# Designing a minibinder against a Tistrella PqqD family protein

The target is a PqqD family protein from Tistrella.

Target sequence: MTQPAPASSVLSPETLVRIRPGILTAEMDGETVLLDAESGAYSALGSTGSRIAALIAEPVSLGDLCRQLTGIYAVDSETCLADVTPFLEGLIGDGLVDVAG

Starting binder, the first template: SSVIEEIKELAEEMIEEAEKENGEVVIEDKDNPWGGEEESINILASLAKKILKYVKSIEDDEDKEEQLEKLLEILKVLYKRFKKAVKKAQ

All structures here are computed, so read every effect on binding as a prediction rather than a measurement.

## 1. K50R, I51L, I74P

Binder K50 and I51 contact target M28, and K50 pairs with target E31. In helix 3, binder I74 nestles among target L24, T25, A26, V33 and L35. How does this variant stack up against the template?

Far behind in predicted binding, with no reliable pose. Proline probably distorts the helix and removes extensive packing, though the other mutations may contribute.

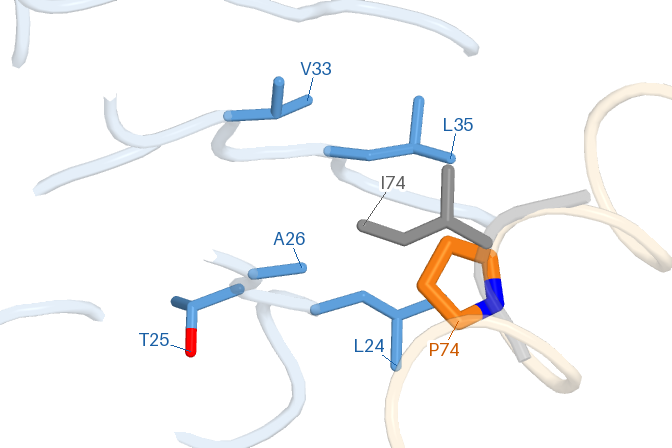
I74P overlaid on the template's pose, with the old side chain gray, the new orange, and target L24, T25, A26, V33 and L35 blue. Dashes in these pictures mark polar contacts in a single prediction; the text counts only contacts that most of the models share.

## 2. Y54F, V77H, R81A

Binder Y54 lies against target M28 and D29, and V77 against target L35 and A37. Binder R81 hydrogen-bonds to the target's S39 backbone and touches its G40. Say we make these mutations: gain, loss or no real change?

No real change is predicted, so the template stays. F54 keeps both contacts, suggesting the hydroxyl is dispensable. H77 adds target L24 while A81 loses steady contact, and these effects may cancel.

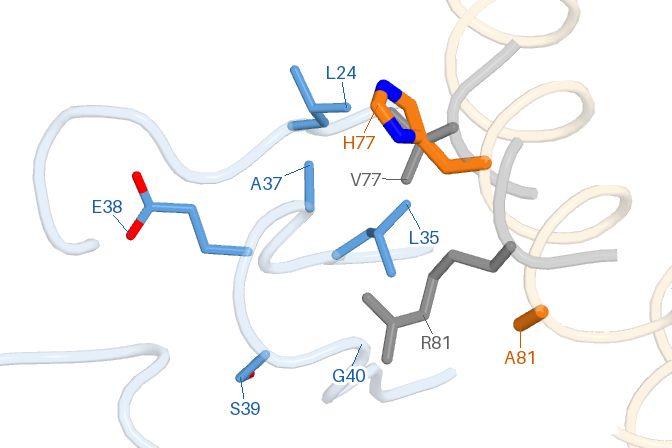
V77H and R81A beside target L24, L35 and A37 through G40.

## 3. Y54R, Q67R, K70Q

Binder Y54 meets target M28 and D29, Q67 hydrogen-bonds to the target's E27 backbone, and K70 grazes target T25 and A26. Should these mutations go into affinity maturation?

No; they are predicted to undermine binding. No dependable pose emerges. Arginine might pair with target D29, but is perhaps a poor substitute for a ring against methionine.

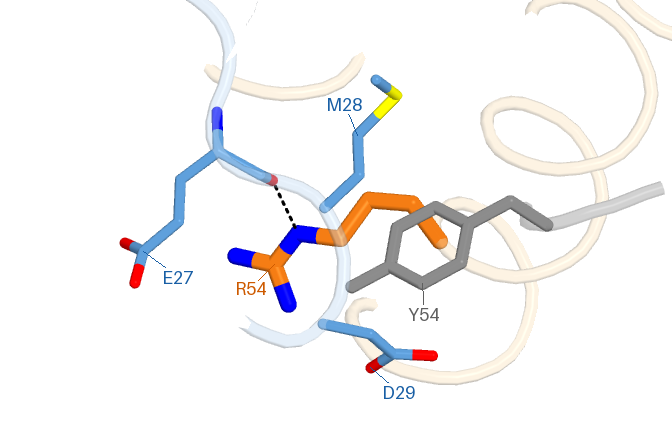
Y54R beside target E27, M28 and D29.

## 4. I43L, L47A, E73S

Binder L47 rests on target Y42, which I43 only brushes, and binder E73 contacts target L24. Would the binder bind better or worse after these mutations?

Worse, the model suggests, and its placement is uncertain. Shortening L47 and E73 plausibly leaves nonpolar target surface uncovered.

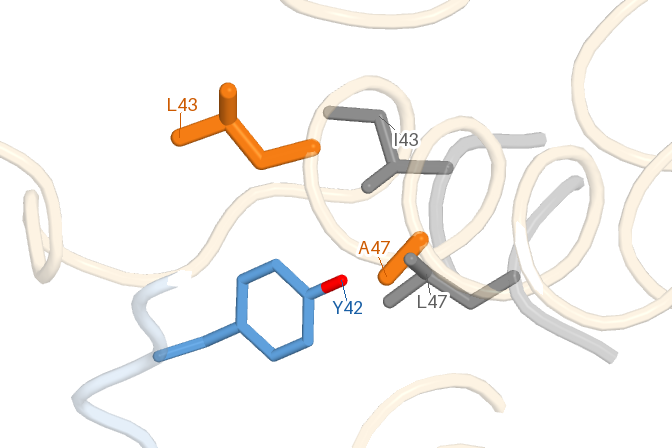
L47A and I43L beside target Y42.

## 5. S40G, I43S, I58V

Binder I43, in helix 2, grazes target Y42, while binder S40 and I58 make no lasting contact. True or false: this variant binds less tightly than the template.

False; it is predicted to bind more tightly and becomes the template. The contacts don't explain why: S43 still grazes target Y42, G40 and V58 gain nothing, and R81 loses its bond to target S39. Glycine might ease the turn into helix 2.

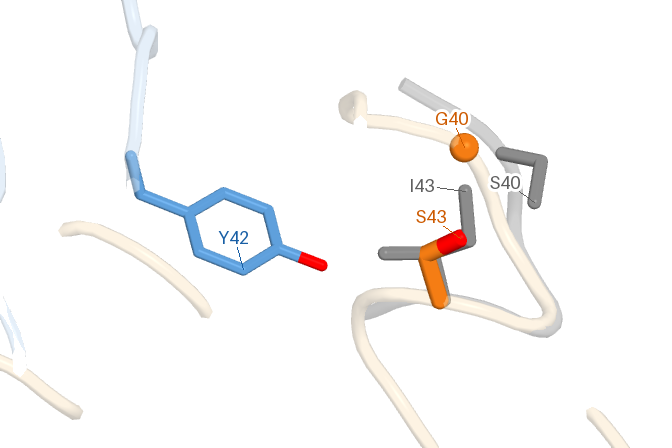
I43S and S40G near target Y42, with the old binder overlaid on the new pose.

## 6. G35I, E39T, Y54D

In the binder's loop, G35 skims target L45 and A44, and E39 leans on target Y42. Binder Y54 covers target M28 and D29. Is this variant an upgrade or a downgrade?

A large predicted downgrade, without a trustworthy pose. D54 would trade a ring for a negative charge near target D29, and isoleucine may strain the loop.

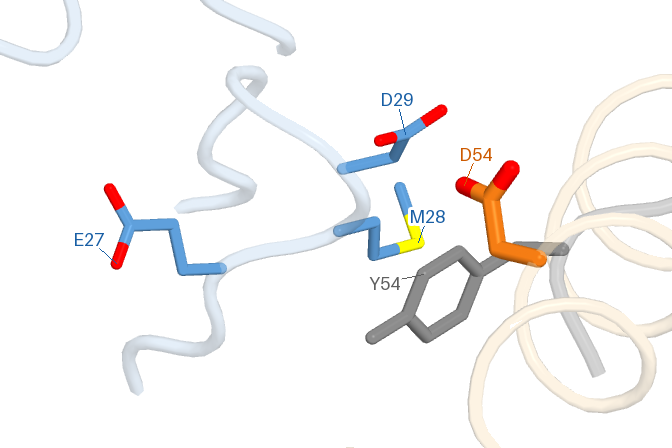
Y54D beside target E27, M28 and D29.

## 7. L44I, I51M, V77H

Binder L44 contacts target Y42, I51 contacts target M28, and V77 contacts target L35 and A37. How does this variant compare with the template?

Far ahead in predicted binding, and it becomes the template. I44 keeps its packing and adds a hydrogen bond from its backbone to target Y42. M51 additionally reaches target V33, and H77 target L24. Fuller coverage of this hydrophobic face is a likely reason. V77H brings no net gain in variant 2, so it cannot take the credit alone.

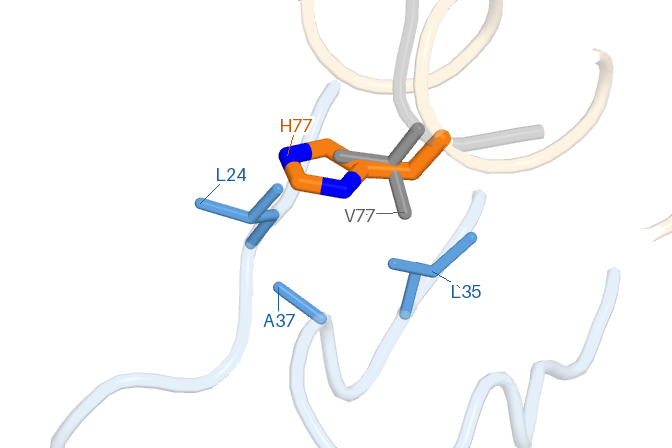
V77H beside target L24, L35 and A37.

## 8. Y54R, L71Q, I74D

Binder Y54 touches target M28 and D29, L71 touches target A26 and M28, and I74 sits among target L24 through A26, V33 and L35. With these mutations, do we expect gain, loss or no real change?

A large predicted loss, with no settled pose. Polar groups replace three packing side chains, and burying aspartate in the hydrophobic patch is probably especially costly.

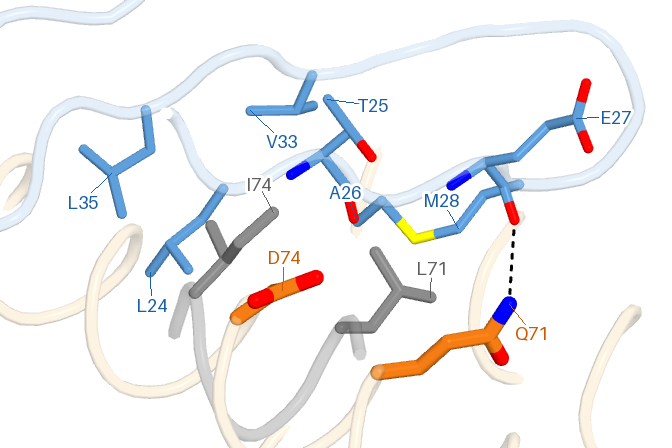
I74D and L71Q beside target L24 through M28, V33 and L35.

## 9. K70Y, E73W, I74L

Along binder helix 3, K70 brushes target T25 and A26, E73 meets target L24, and I74 fills the patch spanning target L24 and V33. Do these mutations belong in affinity maturation?

No; modelled binding falls sharply and the pose is unresolved. Two new rings may crowd the target's strand, or leucine may fit less well than the β-branched isoleucine.

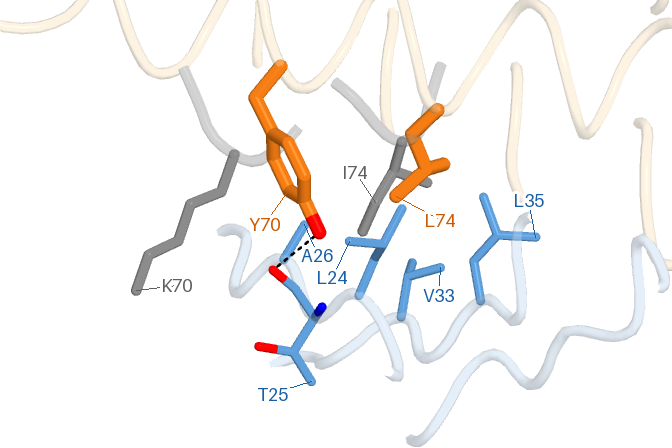
I74L and K70Y beside target L24, T25, A26, V33 and L35.

## 10. D31F, K50Y, R81L

Binder D31 has no stable partner, while K50 touches target M28 and pairs with target E31. In this template, R81 again bonds to the target's S39 backbone and contacts its G40. Would binding be better or worse?

Much worse, by prediction. Binder F31 finds target T48, I52, D83, V84 and F87, Y50 bonds to the backbone of target M28 and D29, and L81 meets target Y42. But the pose shifts, the salt bridge disappears, and binder L47 and L78 leave target Y42 and L35, respectively. The new contacts apparently cannot repay those losses.

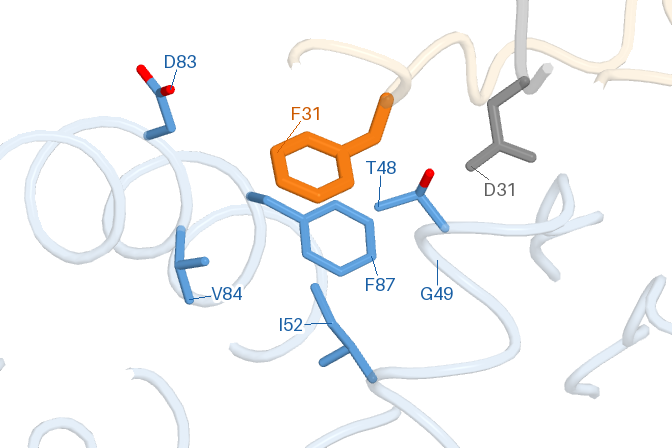
D31F beside target T48, G49, I52, D83, V84 and F87, with the old binder overlaid on the new pose.

## 11. E37S, S57K, K70E

Binder E37 has no regular contact, S57 grazes target D29, and K70 grazes target T25 and A26. True or false: this variant binds less tightly than the template.

False; predicted binding is tighter, making it the template. S37 hydrogen-bonds to target D94 and the target's Y42 backbone, K57 forms a salt bridge with target D29, and E70 stays peripheral. Binder P33 also gains a backbone bond with target G46. Serine and lysine plausibly complement the two target acids, though neither is tested alone.

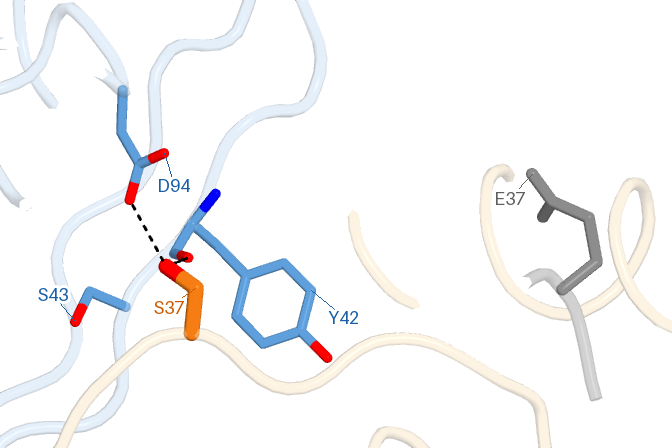
E37S beside target Y42, S43 and D94, with the old binder overlaid on the new pose.

## 12. E17I, G36Y, E39S

Binder E17, in helix 1, lacks steady contact, G36 shares a backbone hydrogen bond with target A44, and E39 now just brushes target Y42. Upgrade or downgrade?

Neither; the prediction is a sideways move, and the template stays. Y36 keeps the bond, leans on target A44 and adds a bond to target S43, while R81 loses its packing against target Y42. The backbone may matter more than the side chain at binder position 36.

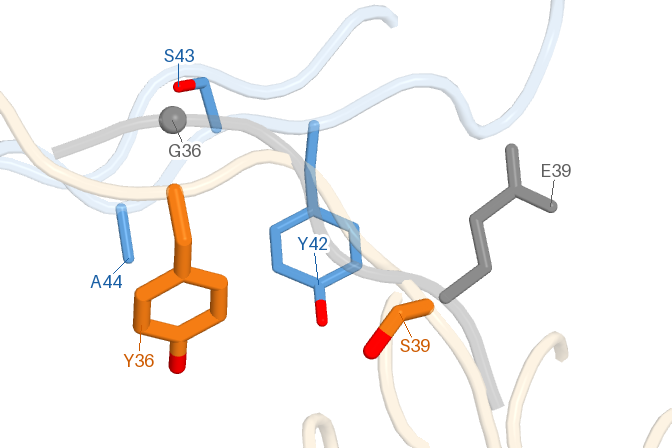
G36Y and E39S beside target Y42, S43 and A44.

## 13. E38Y, M51A, L78T

The backbone of binder E38 bonds to target Y42, M51 rests on target M28, and L78 on target L35 and Y42. Where does this variant stand against the template?

Far behind in computed binding. A51 and T78 scarcely reach their partners, and Y38 lies against target E31 and A44 through G46. The pose shifts, and binder P33 loses its bonds to target G46, S47 and T48. Smaller helix residues probably loosen the packing, while tyrosine may displace the loop.

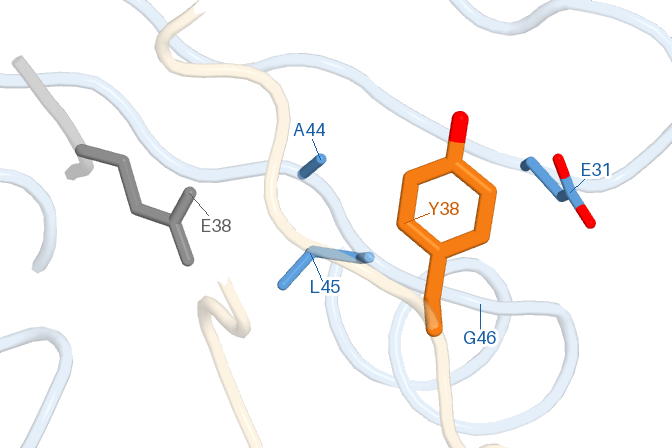
E38Y beside target E31, A44, L45 and G46, with the old binder overlaid on the new pose.

## 14. P33Y, S37W, R81T

Binder P33 makes backbone bonds with target G46 through G49, and S37 bonds to target Y42 and D94. Binder R81 bonds to the target's G40 backbone and touches its Y42. Gain, loss or no real change?

A predicted loss. Y33 bonds to target T48 and touches target V75, W37 meets target F87, and T81 hardly reaches target G40. Binder W34 and G36 lose their backbone bonds, suggesting that the added bulk pulls the loop out of register.

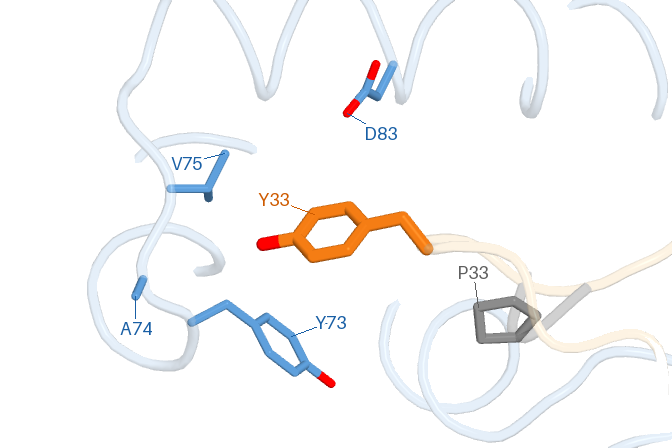
P33Y beside target Y73, A74, V75 and D83, with the old binder overlaid on the new pose.

## 15. N32Q, L47K, R81K

Binder N32 skims target G46, L47 sits among target V33, Y42 and A44, and R81 engages target G40 and Y42. Should these mutations advance to affinity maturation?

No; they are expected to weaken binding greatly, and no convincing pose is found. N32Q and R81K are conservative, so the likeliest cause is lysine's charge in the hydrophobic seat of L47.

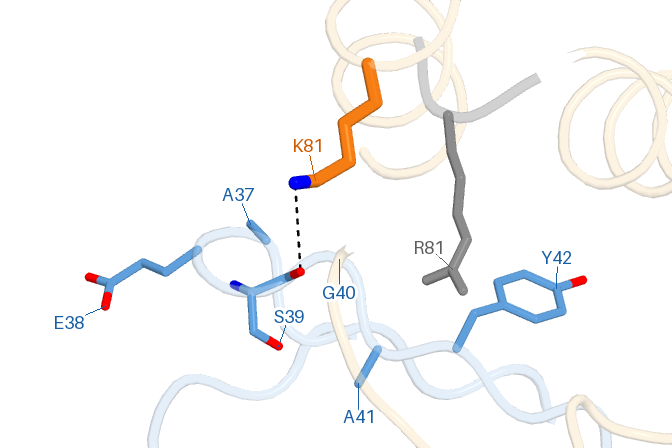
R81K beside target A37 through Y42.

## 16. E39M, E73K, H77F

Binder E39 grazes target Y42, E73 contacts target L24, and H77 contacts target L35 and A37. Would this variant bind better or worse?

Far worse, according to the model. M39 settles on target Y42 and F77 keeps histidine's partners, but K73 disengages and binder P33 loses its bonds to target G46, S47 and T48. Those losses may be responsible, although the contacts don't reveal which mutation disturbs the loop.

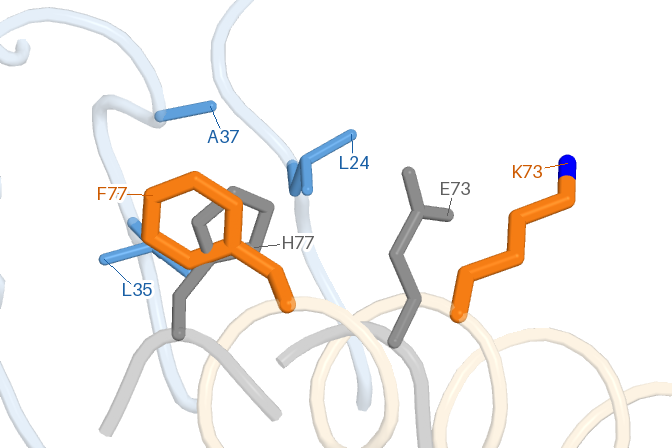
H77F and E73K beside target L24, L35 and A37.

## 17. I4V, G36Y, Y54F

Binder I4 has no persistent contact, G36 bonds to the target's A44 backbone, and Y54 covers target M28 and D29. True or false: this variant binds less tightly than the template.

False; predicted binding is roughly equal, and the template stays. F54 retains its contacts and Y36 adds packing on target A44, though S37 loses its hydrogen bonds. As in variant 2, the ring alone seems sufficient at binder position 54.

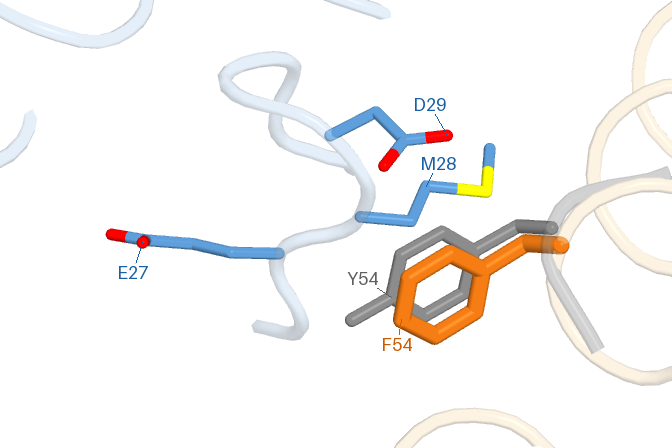
Y54F beside target E27, M28 and D29.

## 18. L47F, I74Y, L78F

Binder L47 contacts target V33, Y42 and A44, I74 fills the patch spanning target L24 and V33, and L78 contacts target L35 and Y42. Is this an upgrade or a downgrade?

A steep predicted downgrade, with no credible pose. These sites probably select for shape as well as hydrophobicity, leaving too little room for three rings.

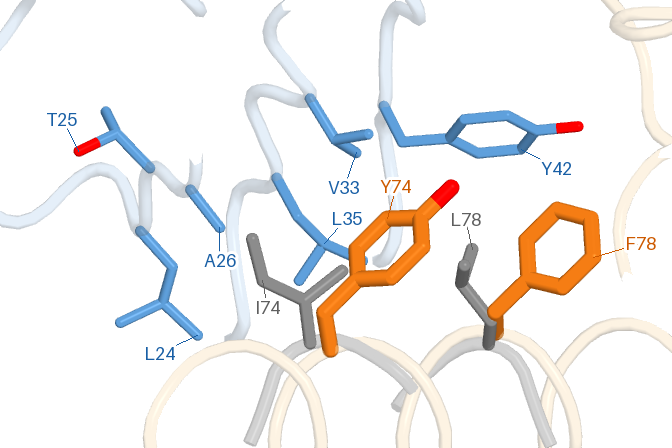
I74Y and L78F overlaid on the template's pose, beside target L24, T25, A26, V33, L35 and Y42.

## 19. E38L, L71P, E73L

Binder E38 bonds through its backbone to target Y42, L71 touches target A26, and E73 touches target L24. How does this variant stack up against the template?

Far behind in predicted binding. All three new residues keep those partners, but S37 loses its bond to target Y42, L47 leaves target A44, and K50 leaves target M28. Proline may bend helix 3 and unsettle the wider interface.

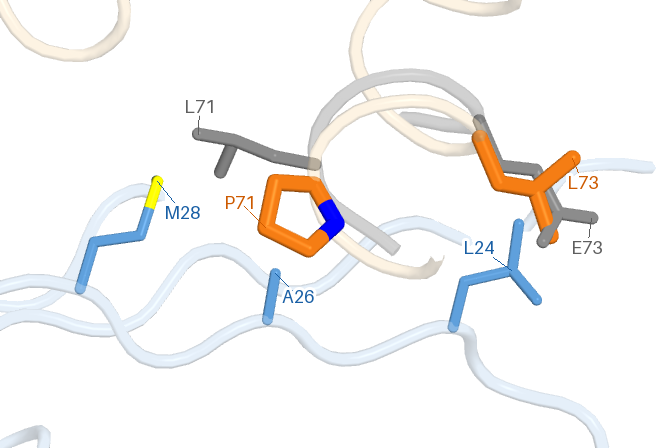
L71P and E73L beside target L24, A26 and M28.

## What this target wants from a binder

Variant 11 is the best design, with predicted binding far better than the start. It carries E37S, S40G, I43S, L44I, I51M, S57K, I58V, K70E and V77H, and its interface is modelled with confidence.

Final sequence: SSVIEEIKELAEEMIEEAEKENGEVVIEDKDNPWGGSEEGINSIASLAKKMLKYVKKVEDDEDKEEQLEELLEILKHLYKRFKKAVKKAQ

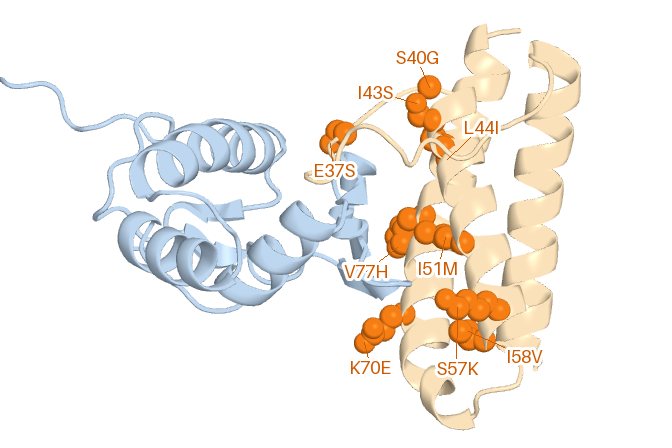
The final complex, with the target pale blue, the binder pale orange and side chains that differ from the start as orange spheres.

Because mutations come in threes, preferences at single positions are inferences. The predictions favor medium-sized nonpolar side chains at binder I44, L47, M51, L71, I74 and L78, covering target L24, A26, M28, V33, L35 and Y42. Beside them, binder position 54 suits tyrosine or phenylalanine, and 77 suits histidine.

At the rim, they favor binder K50 and K57 opposite target E31 and D29, and E73 against target L24. Binder Q67 and R81 bond to the target's backbone, though R81 appears dispensable in one early variant. In the binder's loop, they favor keeping the backbone bonds of P33, W34 and G36, the W34 ring against target I52, V84 and F87, and a small polar S37 near target D94.

The predictions argue against proline in helix 3, against charge, added bulk or shortened side chains in the hydrophobic center, and against new loop contacts that displace the existing pose.